Fitting an antibody to the Trp operon repressor

The site on this gammaproteobacterial Trp operon repressor is mostly helical, and it mixes hydrophobic side chains with acidic, basic and neutral polar ones. A binder must cover the greasy parts while finding partners for the polar groups it takes away from water. Nothing here has been assayed: all structures and effects on binding are model predictions.

The target sequence is MSVANAKEVKEFTELCINAKNPRLITLLFNLFFTHEELENLSLRVSIVSELIKKEKTQREIAKHLNVSIAKISRGSNELKRTDKKLLAYLESHLHCK

The starting antibody Fv is VH: QVQLVQSGAEVKKPGASVKVSCKASGYAFERRFIHWVRQAPGQGLEWIGKILAFFDAIHFNQKFEDRATLTVDRSTSTVYMELSSLRSEDTAVYYCAKLTDRGKMYWGQGTTVTVSS VL: DIQMTQSPSSLSASVGDRVTITCRTSGNINNRLAWYQQKPGKAPKLLIYNANNLADAVPSRFSGSGSGTDYTLTISSLQPEDFATYYCQHNNDYDTTFGGGTKVEIK

Backbone model:
Amino acid sequence: MSVANAKEVKEFTELCINAKNPRLITLLFNLFFTHEELENLSLRVSIVSELIKKEKTQREIAKHLNVSIAKISRGSNELKRTDKKLLAYLESHLHCK
Amino acid sequence: QVQLVQSGAEVKKPGASVKVSCKASGYAFERRFIHWVRQAPGQGLEWIGKILAFFDAIHFNQKFEDRATLTVDRSTSTVYMELSSLRSEDTAVYYCAKLTDRGKMYWGQGTTVTVSS
Amino acid sequence: DIQMTQSPSSLSASVGDRVTITCRTSGNINNRLAWYQQKPGKAPKLLIYNANNLADAVPSRFSGSGSGTDYTLTISSLQPEDFATYYCQHNNDYDTTFGGGTKVEIK
Repeated sequence: MSVANAKEVKEFTELCINAKNPRLITLLFNLFFTHEELENLSLRVSIVSELIKKEKTQREIAKHLNVSIAKISRGSNELKRTDKKLLAYLESHLHCK
Repeated sequence: QVQLVQSGAEVKKPGASVKVSCKASGYAFERRFIHWVRQAPGQGLEWIGKILAFFDAIHFNQKFEDRATLTVDRSTSTVYMELSSLRSEDTAVYYCAKLTDRGKMYWGQGTTVTVSS
Repeated sequence: DIQMTQSPSSLSASVGDRVTITCRTSGNINNRLAWYQQKPGKAPKLLIYNANNLADAVPSRFSGSGSGTDYTLTISSLQPEDFATYYCQHNNDYDTTFGGGTKVEIK
């Protein structure tokens, strides 16, 4: 596994920002990610949303999302290491629907 | 608890279309691929295609690409599989299914589609 | 498209027997292979994923092995509840294919 080159990551970021269209962003994701990666990404969004919401225990989240407790624990640990500006952003923009 | 509830049995004539629904509980439906599999009487399992609603990612078995359509109604957590230009060999039980990361497979109850003249 | 050839199509065995079912693929599938059990009138049940990983709540007498184009499901000591039809399944990132099935019957 190699670390992504900063230039290529910047290019992907600019593609997403400049798309300005949810459908086009969806098409970009379908092109650049495998189906397994997309499924994992969709699940991680749900895990992060539940953890930030802080309405359920980790075991309750695992049951609610029908995922292993190991995935919830890993998500919780990653959130502890997350930049505070990103956490504030997520808290104001993510919600469980 | 995850449940996949499918629409009822259908009887169709050759050349018609059938649309089978698969209603799921919760957002788990949108976050995992829902697969469609059929089984003709006395025959094995045949994969039709899959959809991940969260990203509108859809893929079909090449055999069905020209005749199958997968759609989603997010407000009712329902996936639809439509098969057009039906033939007698399309007579089968149609299943929707999903696999969790704990290795547990959830299957719908199956929908019997009979194509006869 | 990957073709899946499952053998045998049926077999007869006694309780306690070691049963081996094989699945050959037309190209290398990099261990992206699953095994399913199906009893009459029931939906299939996952046994093995990624060639050799046992699914939750599946008895340890089931095991998967193989690589490349040749894969094997083994039941080390057949039990009465194991009489069923077994399917191999390949999924790469986009495609999914089932083998033709192997019916395991009591002798």

Numbering runs sequentially along each chain. Binder residues carry HC or LC, for heavy or light chain, and unprefixed residues belong to the target. Each round mutates the incumbent, the best design so far.

In round one, the HC p.Phe33Pro variant is predicted to lose much of its affinity. HC Phe33, in CDR-H1, lies against His35 and Glu39 and hydrogen-bonds to Glu39 through its backbone. Proline has neither an aromatic ring nor a backbone NH, which may matter, but the variant yields no reliable pose to inspect.

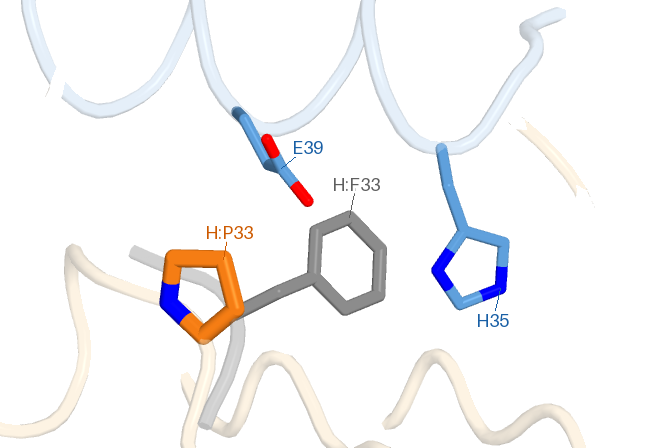
HC p.Phe33Pro beside His35 and Glu39, with the old side chain gray, the new one orange and target residues blue. Throughout, dashed lines are the polar contacts of just the one model drawn; the description keeps to bonds found in a majority of the models.

Carrying HC p.Tyr106Gln/LC p.Tyr94Pro, the modelled complex appears more stable than the incumbent. In CDR-H3, glutamine gives up the tyrosine's packing and hydrogen bond with Asn66, while in CDR-L3 proline still rests on His35. These contacts do not explain the gain, and neither mutation can be credited alone. Both are carried forward.

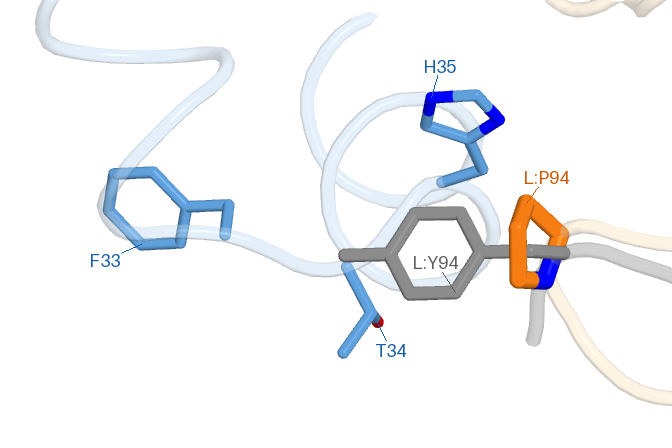
LC p.Tyr94Pro with target Phe33, Thr34 and His35.

Judged against the incumbent, the HC p.Ala57Val variant's predicted hold is neither firmer nor looser. This CDR-H2 alanine only grazes Asn30, His35 and Leu38. The larger valine reaches His35 without evident benefit, so alanine stays.

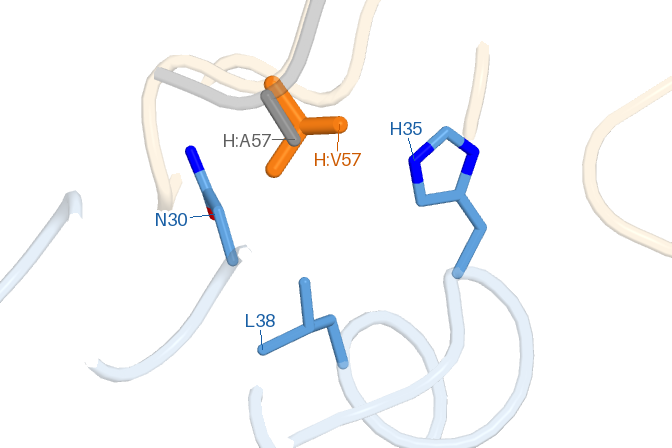
HC p.Ala57Val with Asn30, His35 and Leu38.

If you make HC p.Arg31Tyr, predicted binding goes up. The CDR-H1 arginine lies against Ser42 and Leu43. Tyrosine keeps the backbone hydrogen bond to Ser42 and covers Ser42, Ser46 and Leu65, an uncharged patch that plausibly prefers a ring to a cation. Nearby, HC Ala28 replaces HC Tyr27 against His64 and gains a backbone-to-backbone hydrogen bond with it. This variant becomes the incumbent.

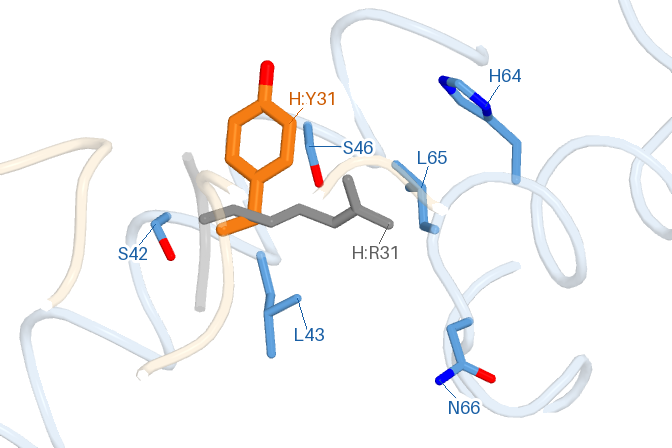
HC p.Arg31Tyr with Ser42, Leu43, Ser46 and Leu65.

The HC p.Phe33Pro/p.Ile58Arg variant is expected to lose affinity. Proline still touches Glu39 but lacks the phenylalanine's backbone hydrogen bond and its contact with His35. Arginine in CDR-H2, like the isoleucine before it, merely brushes His35. HC Lys50 gains a salt bridge to Glu39, apparently too little compensation. Proline is the likelier culprit given round one, although this pair does not isolate it.

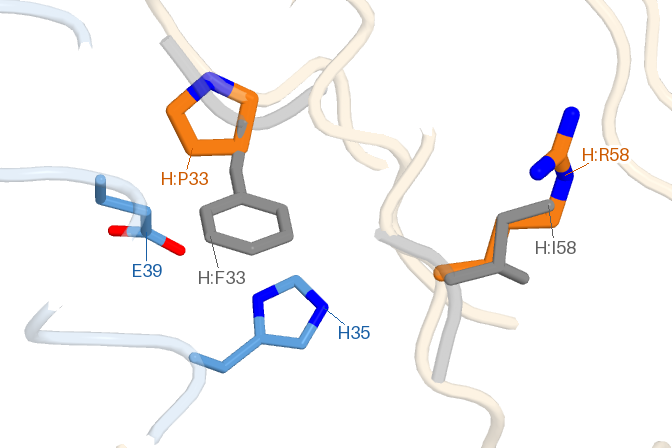
HC p.Phe33Pro/p.Ile58Arg with His35 and Glu39.

With HC p.Phe33Tyr/p.Phe55Pro, the computed complex appears far less stable than the incumbent. HC Phe55, in CDR-H2, normally nestles among Phe29, Leu38, Leu41 and Ser42, its backbone hydrogen-bonded to Asn30. Proline could hardly fill that space, while tyrosine adds a hydroxyl to the ring beside His35 and Glu39. No trustworthy pose emerges, and the blame cannot be divided.

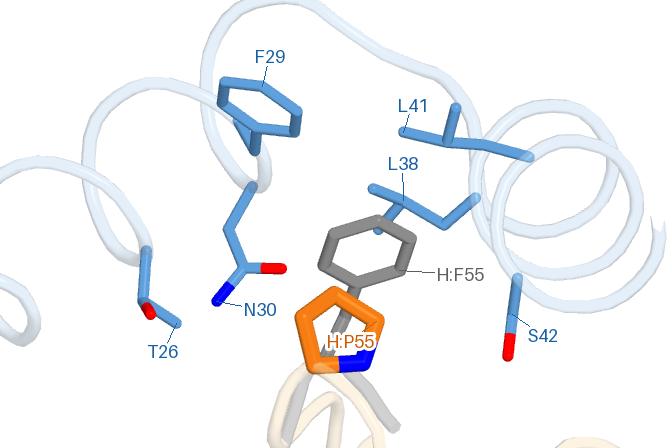
HC p.Phe55Pro with Phe29, Asn30, Leu38, Leu41 and Ser42.

The LC p.Asp93Gly variant's predicted hold is looser than the incumbent's. This CDR-L3 aspartate sits against His35 and Glu36 and hydrogen-bonds to both backbones. A carboxylate suits the exposed NH groups at the start of a helix, probably enough to offset the like charge of Glu36. Glycine makes no lasting contact, and LC Pro94 also slips off His35.

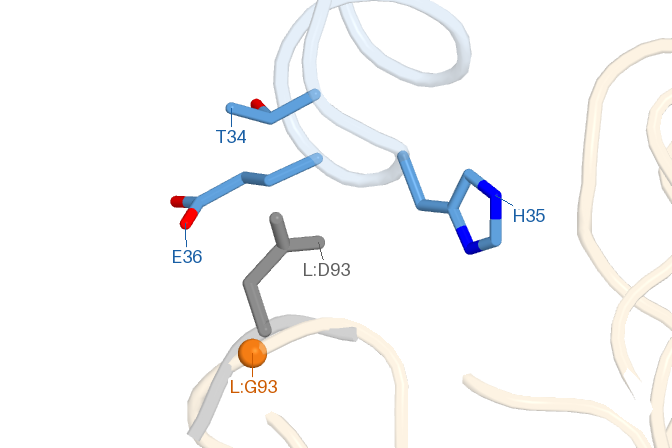
LC p.Asp93Gly with Thr34, His35 and Glu36.

Make HC p.Phe55Leu and predicted binding drops sharply. Leucine keeps only the contact with Leu38, losing Phe29, Leu41, Ser42 and the backbone bond to Asn30. Hydrophobicity alone seems insufficient where a flat ring spans the pocket.

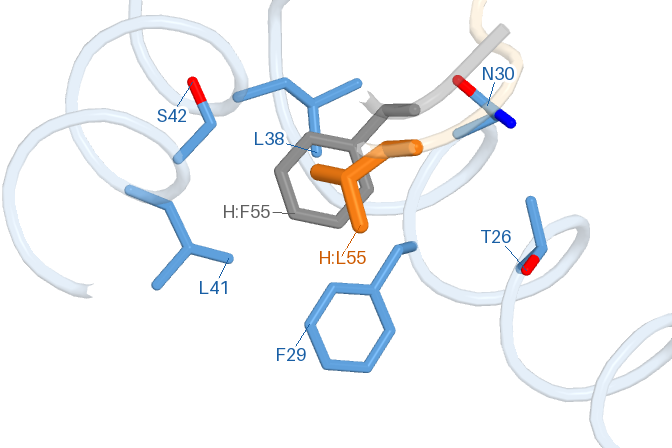
HC p.Phe55Leu with Phe29, Asn30, Leu38, Leu41 and Ser42.

The HC p.Phe55Tyr variant is predicted to lose a great deal of affinity. Its ring keeps the phenylalanine's packing partners, but the bond to Asn30 disappears and HC Tyr31 leaves Leu65. The contacts only partly explain so large a loss. Perhaps the hydroxyl is poorly accommodated in hydrophobic surroundings and shifts the loop.

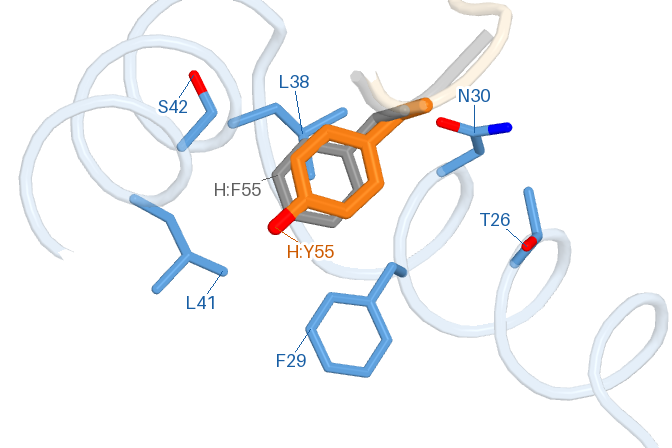
HC p.Phe55Tyr with Phe29, Asn30, Leu38, Leu41 and Ser42.

Carrying HC p.Ala57Gly, the modelled complex appears less stable than the incumbent. Of alanine's glancing contacts, only Asn30 remains. HC Lys50 and the LC Pro94 backbone gain hydrogen bonds to His35, although the proline stops packing there. Since valine is tolerated, glycine may simply leave the loop too flexible.

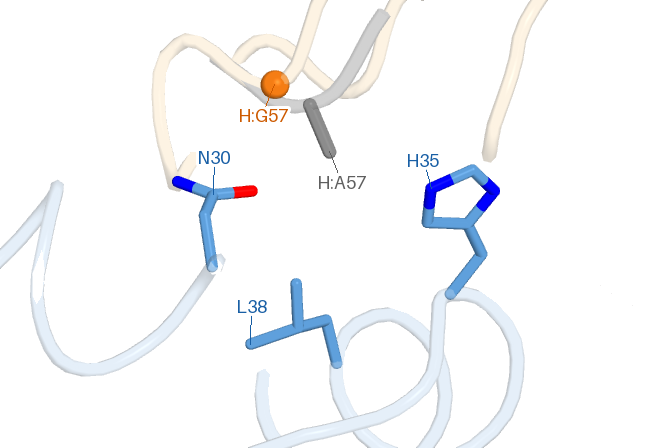
HC p.Ala57Gly with Asn30, His35 and Leu38.

Against the incumbent, the HC p.Tyr31Trp variant's computed hold is firmer. Where tyrosine covers Ser42, Ser46 and Leu65, tryptophan spans Glu39, Ser42, Leu43 and Val67. It trades the backbone bond to Ser42 for one to the Leu65 backbone, so the indole plausibly helps by offering both a broad face and an NH donor. HC Arg32 also exchanges its hydrogen bond to the Asn66 backbone for a salt bridge with Glu39. Tryptophan is carried forward.

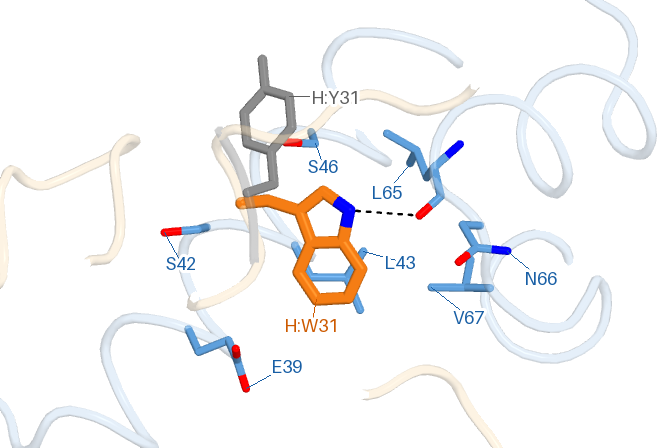
HC p.Tyr31Trp with Glu39, Ser42, Leu43, Leu65 and Val67.

If you make HC p.Arg32Gln/p.Gln106Tyr, predicted binding goes down. Neutral glutamine in CDR-H1 cannot form arginine's salt bridge and scarcely reaches Glu39. The restored tyrosine, replacing a glutamine with no stable contact, only skims Asn66. The lost charge pair is a reasonable explanation, but either mutation could contribute.

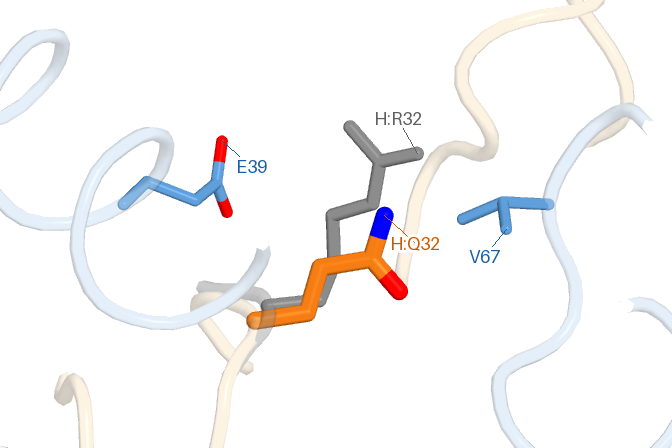
HC p.Arg32Gln with Glu39 and Val67.

The HC p.Ala28Pro variant is expected to lose affinity heavily. Proline in CDR-H1 touches His64 and Leu65, but alanine's backbone bond to His64 is gone, consistent with proline's missing NH. The disturbance seems to spread: HC Trp31 loses its Glu39 contact and its bond to Leu65, and HC Phe54 leaves Val45.

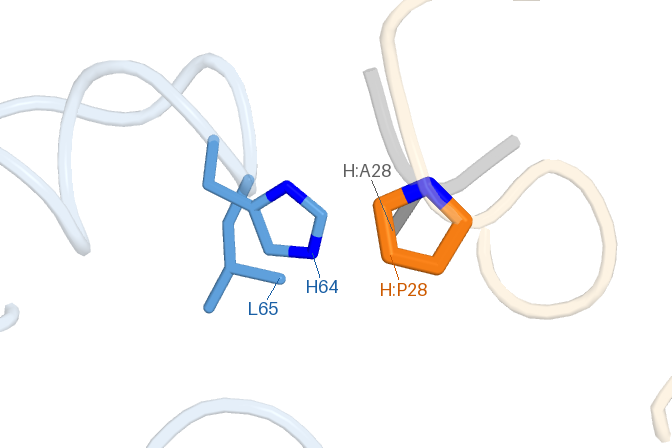
HC p.Ala28Pro with His64 and Leu65.

With HC p.Ala28Pro/p.Arg32Gln, the predicted complex appears far less stable than the incumbent. These mutations remove the groups that bond to His64 and pair with Glu39, and no dependable pose results. Proline alone is already very costly, so glutamine's share is unclear.

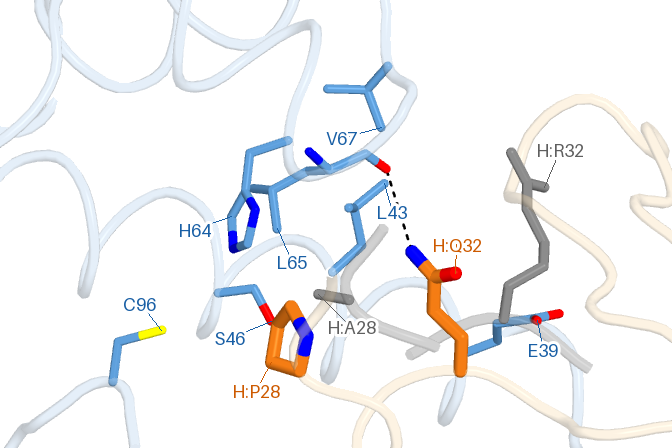
HC p.Ala28Pro/p.Arg32Gln with Glu39, His64, Leu65 and Val67.

The HC p.Phe55Gln variant's predicted hold is much looser than the incumbent's. Glutamine only brushes Thr26, Phe29 and Leu38, losing the ring's packing and the bond to Asn30, and HC Trp31 shifts away from Glu39, Leu65 and Val67. A polar amide appears ill suited to this hydrophobic pocket.

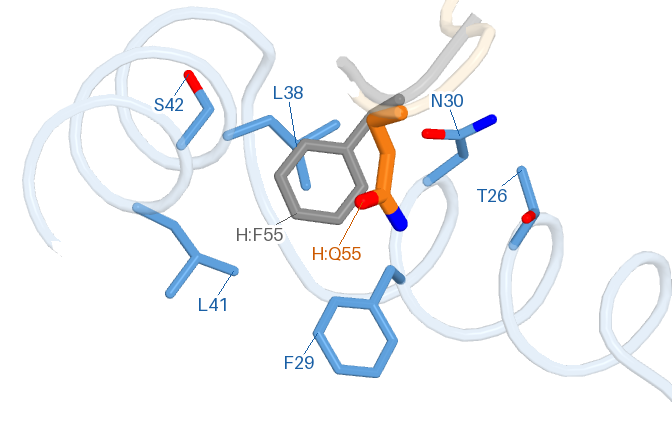
HC p.Phe55Gln with Thr26, Phe29 and Leu38.

The best design is the round eleven incumbent, carrying HC p.Arg31Trp/p.Tyr106Gln and LC p.Tyr94Pro. It is predicted to bind far better than the start, with moderate confidence in the modelled interface.

Its sequence is VH: QVQLVQSGAEVKKPGASVKVSCKASGYAFEWRFIHWVRQAPGQGLEWIGKILAFFDAIHFNQKFEDRATLTVDRSTSTVYMELSSLRSEDTAVYYCAKLTDRGKMQWGQGTTVTVSS VL: DIQMTQSPSSLSASVGDRVTITCRTSGNINNRLAWYQQKPGKAPKLLIYNANNLADAVPSRFSGSGSGTDYTLTISSLQPEDFATYYCQHNNDPDTTFGGGTKVEIK

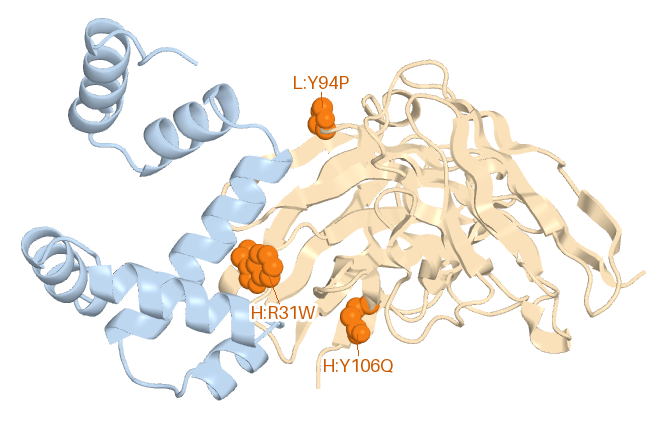
The final complex, with the target pale blue, the binder pale orange and side chains that differ from the start as orange spheres.

The predictions favor an aromatic core: HC Phe55 among Phe29, Leu38 and Leu41, HC Trp31 across Ser42, Leu43 and Val67, and HC Phe33 against His35 and Glu39. Around it they favor the LC Asp93 carboxylate at the backbone of His35 and Glu36, the HC Ala28 backbone free to bond with His64, and, less certainly, the positive HC Arg32 beside Glu39. HC Gln106 and LC Pro94 are supported only as a pair, and HC position 57 accepts alanine or valine. The predictions disfavor proline at HC 28 or 33, glycine at HC 57 or LC 93, and every replacement tried for HC Phe55, even tyrosine.